# Reading Nanobody Replacements Against a Mif2/CENP-C Cupin Domain

The target is the Mif2/CENP-C cupin domain-containing protein from *Amblyomma americanum*.

Target sequence: MGIMKLRPDCEKPLAVDYVHDMCFYVLDDGLMVSTVGDAWTLLEKGSVFRLLSGMPYSFKNVGTSTSKLFYVLMKPRT

Starting binder, a nanobody numbered sequentially along the chain shown: QVQLVETGGGLVQTGGSLRLSCKASGRTSRINTVGWFRQAPGKERDFVAKINLVDGTITYADSVKGRFTISRDNASNMVYLLMNNLKPEDTAVYYCAANFYDDDLSDRYEYYDYWGQGTQVTVSS

Folding the sequences together gives this model.
């Protein structure tokens, strides 16, 4: 498990985790997520979301301060 | 987007030294972390060292601590890996990698988004 921190105007570009599902807990406002290259969705502080193994995703910080995500890696059920 | 290019690899005898360079170009002001990884034939990429360019924090893998030194030159957008007292087990392709964010798992190669092409280091007996 870990914490990801993005400074203003910084991003995690399109990525895929082929081994794990990921579960994110949003620690700060200002982050947006895009999945499968679709439209950006603004993440609310305190929300939880899951990305399945193999799903493309990206994050960007459109706020004015550093924003954080807490996350865990999980093995997908087969 | 950034581009990373490694240079400085080569053949060296046991006990010798090499300095690897990683030159970044593109949106370099947004780089948060630069890491060095290495991959021996038939093995996964292993963590070597990283530097957080925002706060200056440096981390080394135990296998290289005391022998390798990571450093930077912000004016030239260069990150260096000075490798002293090289051993045959240090033989690998060495990669630099970068992220635009800070992450607790940034000692794992799976969590870097930008990579160089690699440079071969061969340490002979």

Every structure and every effect on binding described here comes from computation, a plausible estimate rather than a laboratory measurement.

1. If you tried Y101W/D103L/Y111Q in the binder, what outcome for binding would you anticipate? A large decline is predicted, so the starting binder remains the parent sequence. All three positions lie in CDR3. Tyr101 rests on target Met4, Leu6 and Lys12 and hydrogen-bonds to Lys12; Asp103 contacts and hydrogen-bonds to target Tyr71; Tyr111 only grazes the target. None of the new side chains is placed reliably. One likely problem is that Leu103 has no polar group to offer Tyr71, though the three replacements cannot be separated.

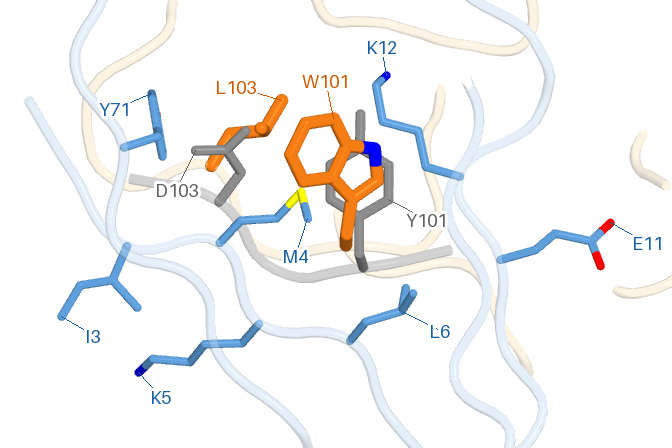
Close-up of Y101W and D103L, with the old side chains gray, the new ones orange and target residues including Met4, Lys12 and Tyr71 blue. Dashes in these pictures mark polar contacts in a single prediction; a bond that most other predictions lack is treated as absent in the text.

2. If S29G/D104G were made, would you call the result a stronger or weaker binder? Weaker, by prediction, and the parent sequence is kept. Ser29, in CDR1, lies near target Arg7 with little contact. Asp104, in CDR3, does more: it touches target Gly2 and Ile3, pairs backbone to backbone with Ile3, and hydrogen-bonds through its side chain to Ile3's backbone. The model does not settle where either glycine goes. Glycine has no side chain to restore those contacts at 104, which probably matters more than the change at 29.

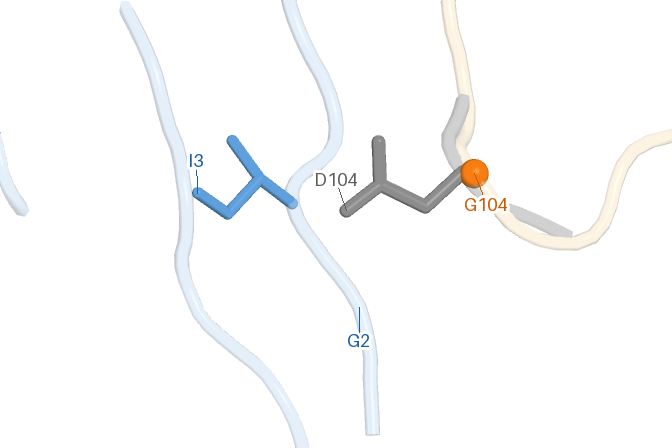
Close-up of D104G beside target Gly2 and Ile3.

3. Does R30G/D102T strengthen the binding of the binder to the target? No, binding is predicted to become much weaker, and the parent sequence stands. In CDR1, Arg30 forms a salt bridge with target Asp9, hydrogen-bonds to that residue's backbone, lies against Cys10, and uses its own backbone to bond Arg7. In CDR3, Asp102 pairs backbone to backbone with target Lys5. The new contacts are not reliably resolved. Glycine cannot supply arginine's positive charge, a plausible part of the loss, but the share due to Thr102 is unknown.

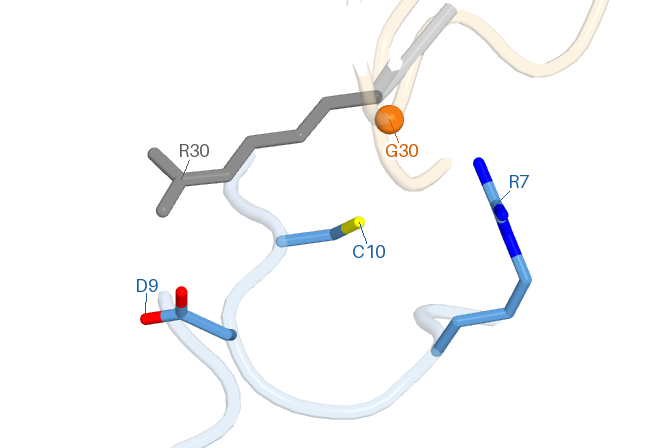
Close-up of R30G, laid onto the earlier design's pose, near target Arg7, Asp9 and Cys10.

4. How would F100Y/D104L change the binder's engagement with the target? It weakens engagement, according to the prediction, so neither replacement is carried forward. Both residues are in CDR3: Phe100 lies against target Glu11, while Asp104 holds Gly2 and Ile3 as before. No dependable position emerges for Tyr100 or Leu104. Leucine cannot reproduce aspartate's side-chain hydrogen bond to the Ile3 backbone, a possible cost, but this design does not show which replacement does the harm.

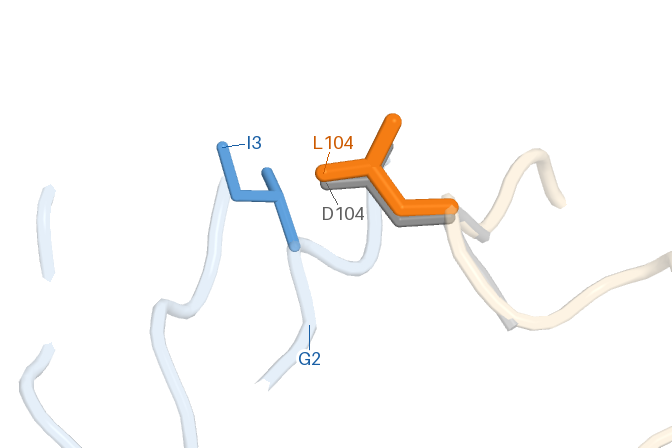
Close-up of D104L beside target Gly2 and Ile3.

5. Tell me if D104G/Y111Q compromises binding. Yes, binding is predicted to be compromised, and the parent sequence does not change. Asp104 again gives up its place beside target Gly2 and Ile3, while Tyr111, also in CDR3, has only slight contact with target Asp17, His20 and Leu73. Neither new residue has a clear modelled position. The missing side chain at 104 is again a reasonable suspect; glutamine's contribution at 111 cannot be isolated.

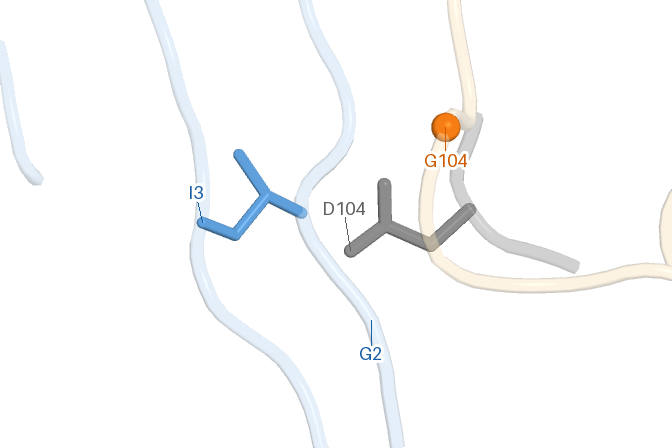
Close-up of D104G, with target Gly2 and Ile3 drawn.

6. How would binding to the target shift if the binder took on N32Y/I58T/Y111F? It would probably weaken, and by a large margin, so the parent sequence is retained. Asn32, in CDR1, makes slight contact with target Arg7; Ile58, in CDR2, has no lasting contact; Tyr111, in CDR3, brushes Asp17, His20 and Leu73. The new arrangement is too uncertain to read. With such modest contacts at the outset, the interface does not explain the size of the drop, and no single replacement can be blamed.

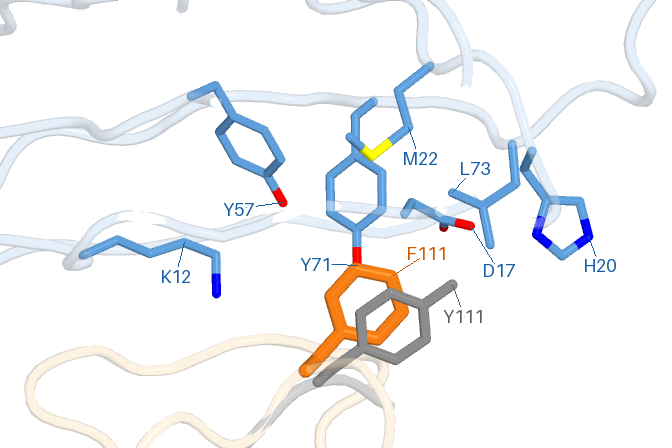
Close-up of Y111F, with target residues including Asp17, His20 and Leu73.

7. If you tried R27E/N32F/Y111R in the binder, what outcome for binding would you anticipate? A decline is predicted, leaving the parent sequence in place. Arg27 and Asn32, both in CDR1, make slight contact with target Glu11 and Arg7 respectively, and Tyr111 in CDR3 has its light contacts near Leu73. None of the replacements is modelled clearly. R27E puts a negative charge near the negative Glu11, so repulsion may contribute, but the other two changes could matter as much.

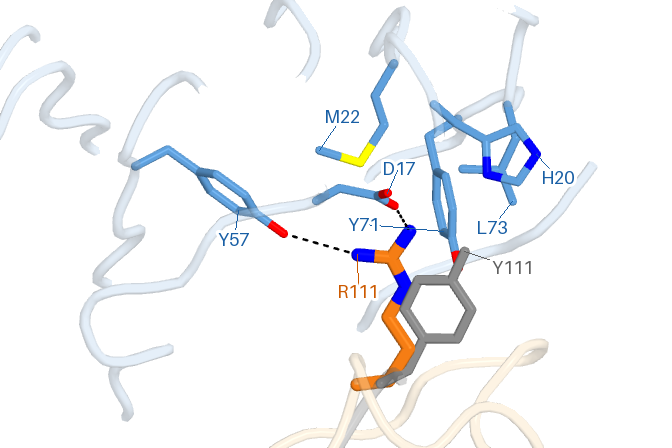
Close-up of Y111R, with target residues including Asp17, His20 and Leu73.

8. If R30S/D103N were made, would you call the result a stronger or weaker binder? Weaker, the model suggests, so Arg30 and Asp103 stay. Here the new contacts can be read. Ser30 keeps only the backbone hydrogen bond to target Arg7, losing the salt bridge and hydrogen bond to Asp9 and the contact with Cys10. Asn103 keeps both its hydrogen bond and its contact with Tyr71, while neighboring Asp104 loses Gly2. Losing arginine's charge may contribute, though the two replacements were made together.

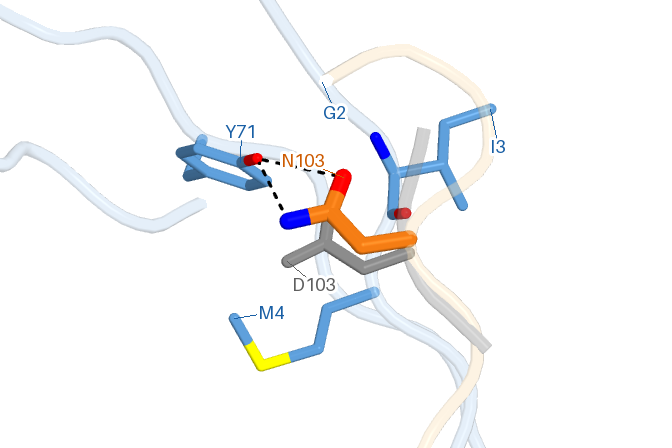
Close-up of D103N, with target Gly2, Ile3, Met4 and Tyr71.

9. Does R30S/D113N strengthen the binding of the binder to the target? No, binding is predicted to stay about the same, and the parent sequence is not replaced. Ser30 again retains only its backbone bond to target Arg7. In CDR3, Asn113 still touches Pro13 but loses aspartate's salt bridge with Lys12, and Tyr101 loses its hydrogen bond to Lys12. Meanwhile, binder Arg27 gains a hydrogen bond to the backbone of Asp9, which may offset part of the loss.

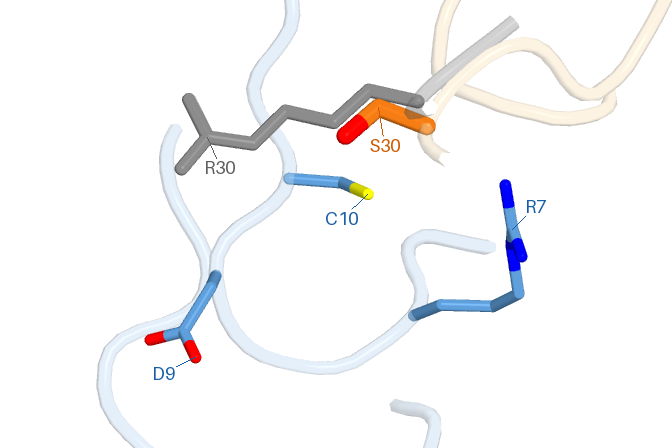
Close-up of R30S near target Arg7, Asp9 and Cys10.

10. How would F100W/L105H change the binder's engagement with the target? It is expected to weaken engagement, so the parent sequence continues unchanged. In CDR3, Phe100 lies against target Glu11, and Leu105 sits on Tyr71 and Leu73. Trp100 and His105 have no well-defined placement. Histidine is more polar than leucine, so it may suit the nonpolar Leu73 less well, but the effect of tryptophan is not separated from it.

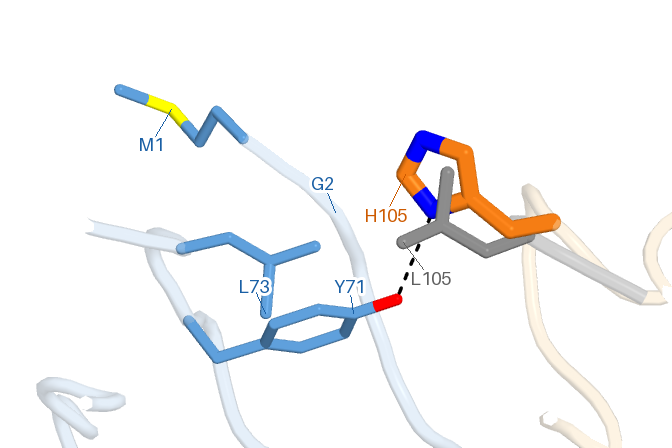
Close-up of L105H, with target Met1, Gly2, Tyr71 and Leu73.

11. Tell me if D104I/R108F compromises binding. Yes, the prediction is that binding is compromised, and both original residues remain. Asp104 has its familiar contacts with target Gly2 and Ile3; Arg108, elsewhere in CDR3, only grazes Leu73. The replacements are not placed with any certainty. Isoleucine cannot make aspartate's side-chain hydrogen bond to the Ile3 backbone, a possible cost, but Phe108 may share responsibility.

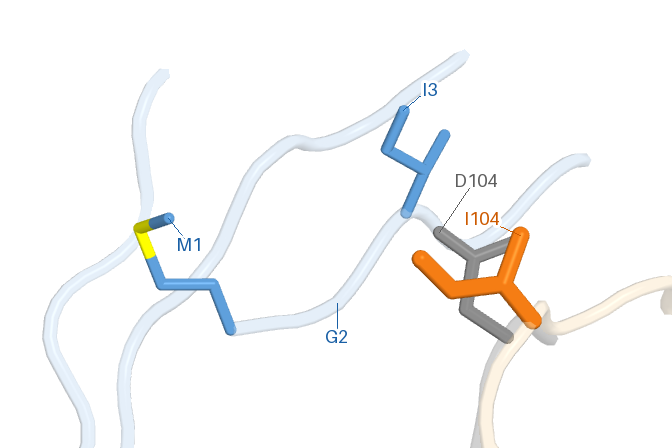
Close-up of D104I, with target Met1, Gly2 and Ile3.

12. How would binding to the target shift if the binder took on Y111F/Y114I? It would probably strengthen, and both replacements pass into the new parent sequence. Tyr111 goes from grazing the target to a Phe111 that sits firmly on Leu73. Tyr114, also in CDR3, had touched Pro13; Ile114 has no lasting contact, but Phe100 takes up Pro13 instead. Losing the tyrosine hydroxyl may suit nonpolar Leu73. Still, Y111F also appeared in a much weaker design, so credit belongs to the pair.

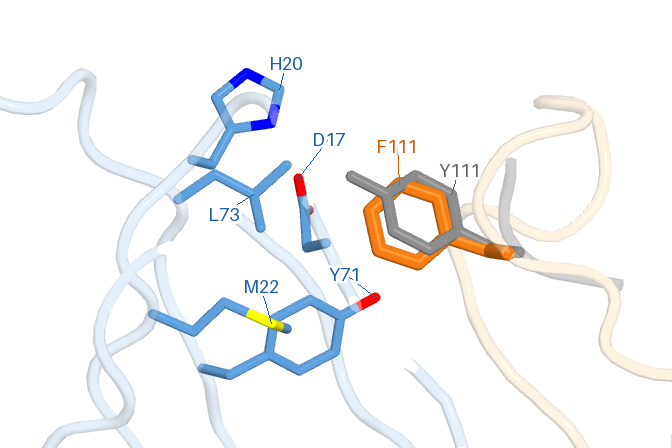
Close-up of Y111F, with target residues including His20, Tyr71 and Leu73.

13. If you tried R30S/I114Y in the binder, what outcome for binding would you anticipate? A decline is predicted, and the parent sequence keeps Arg30 and Ile114. Ser30 loses the side-chain contacts with target Asp9 and Cys10, keeping the backbone bond to Arg7. Tyr114 regains Pro13, but Phe100 lets go of it. The lost charge pairing with Asp9 is a plausible factor, although the reversal at 114 came with it.

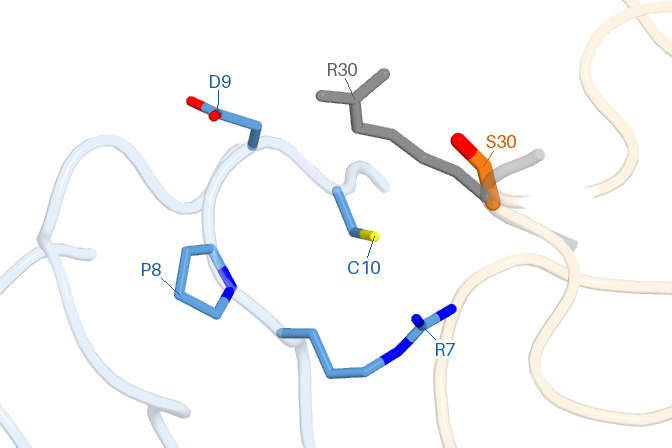
Close-up of R30S, with target Arg7, Pro8, Asp9 and Cys10.

14. If F100Q/D104L were made, would you call the result a stronger or weaker binder? Stronger, by prediction, and both replacements join the parent sequence. Phe100 had touched target Pro13; Gln100 instead lies against Cys10 and Glu11 and hydrogen-bonds to Glu11's backbone. Leu104 keeps the backbone pairing with Ile3 and contacts Ile3 and Lys5. Asp103 now reaches Gly2 and the Ile3 backbone, while Leu105 trades Tyr71 and Leu73 for Met1. Glutamine's polar side chain may help at 100. D104L fared worse beside F100Y in the earlier parent, so its own effect remains unclear.

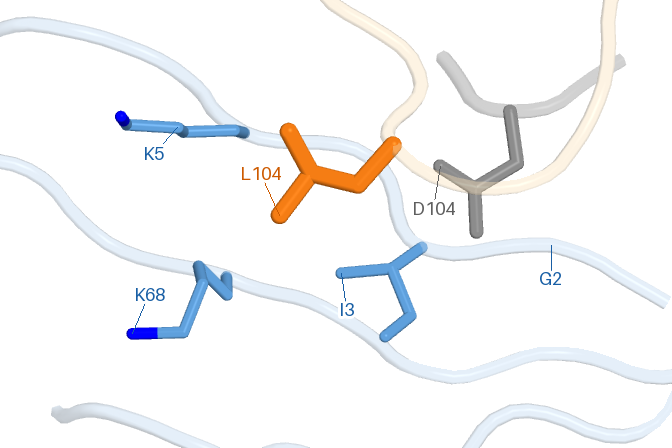
Close-up of D104L, with target Gly2, Ile3, Lys5 and Lys68.

15. Does D103N/L104A strengthen the binding of the binder to the target? No, binding is predicted to get weaker, so Asp103 and Leu104 are retained. Asn103 keeps Tyr71 but loses target Gly2 and the hydrogen bond to Ile3's backbone. Ala104 has only slight contact with Ile3, and Phe111 comes away from Leu73. Alanine's small side chain probably covers too little of the target, though the change at 103 may also contribute.

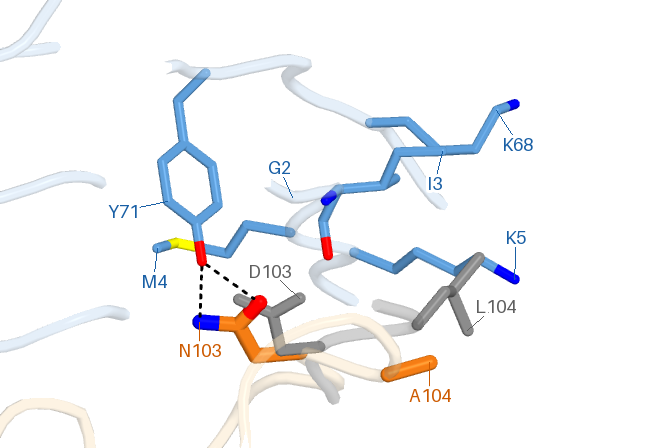
Close-up of D103N and L104A, with target residues including Gly2, Ile3, Lys5 and Tyr71.

16. How would V54F/D55E/Y112W change the binder's engagement with the target? It is predicted to strengthen engagement, and all three replacements enter the parent sequence. In CDR2, Phe54 keeps valine's contact with target Arg7, while Glu55 turns a slight contact with Lys5 into a salt bridge. In CDR3, position 112 has no lasting contact before or after. Arg30 loses its backbone bond to Arg7. Glutamate's longer acidic side chain may reach Lys5 better, but the three effects are not isolated.

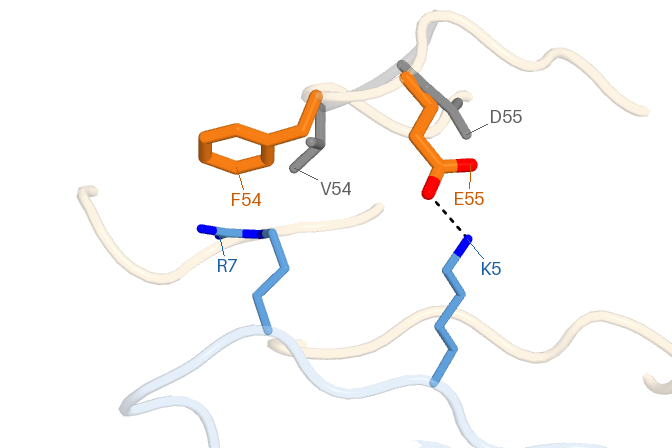
Close-up of V54F and D55E, with target Lys5 and Arg7.

This last design is the overall best, predicted to bind far better than the starting binder, with moderate confidence in its modelled interface.

Final binder: QVQLVETGGGLVQTGGSLRLSCKASGRTSRINTVGWFRQAPGKERDFVAKINLFEGTITYADSVKGRFTISRDNASNMVYLLMNNLKPEDTAVYYCAANQYDDLLSDRYEFWDIWGQGTQVTVSS

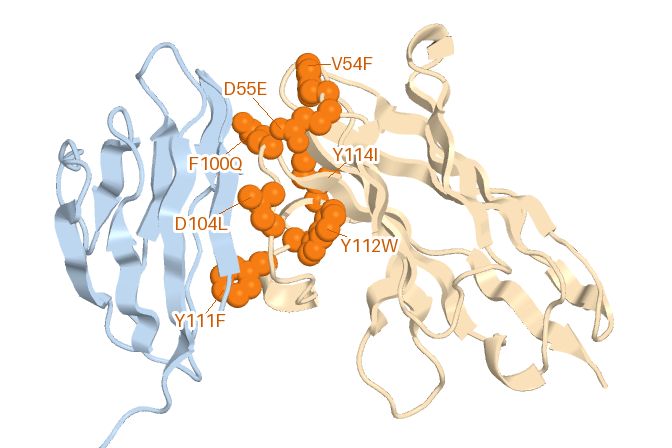
The whole final complex, with the target pale blue, the binder pale orange and the side chains that differ from the start shown as orange spheres.

What does this target want from a binder? The predictions favor a CDR3 that lines up along target residues 2 to 5, supported by matched charges from all three loops. Tyr101 covers Met4, Leu6 and Lys12, and Asp102 pairs through its backbone with Lys5. Asp103 serves Tyr71 and the Ile3 backbone; neither leucine nor asparagine appears there in an improved design.

At 104, favor a side chain with some reach. Glycine and alanine appear only in weaker designs, while leucine's result varies with its company and background. Gln100 and Phe111 belong to improved designs, though phenylalanine at 111 also appears in a weaker one.

For charge, the predictions favor a basic Arg30 facing Asp9 and Glu11, and acidic Glu55 and Asp113 facing Lys5 and Lys12. Replacing Arg30 with glycine or serine never brings a predicted gain, although serine is tolerated once. Be wary of reversing charge near Glu11 or making Leu105 more polar; each was tried only in company, so these remain cautions rather than rules.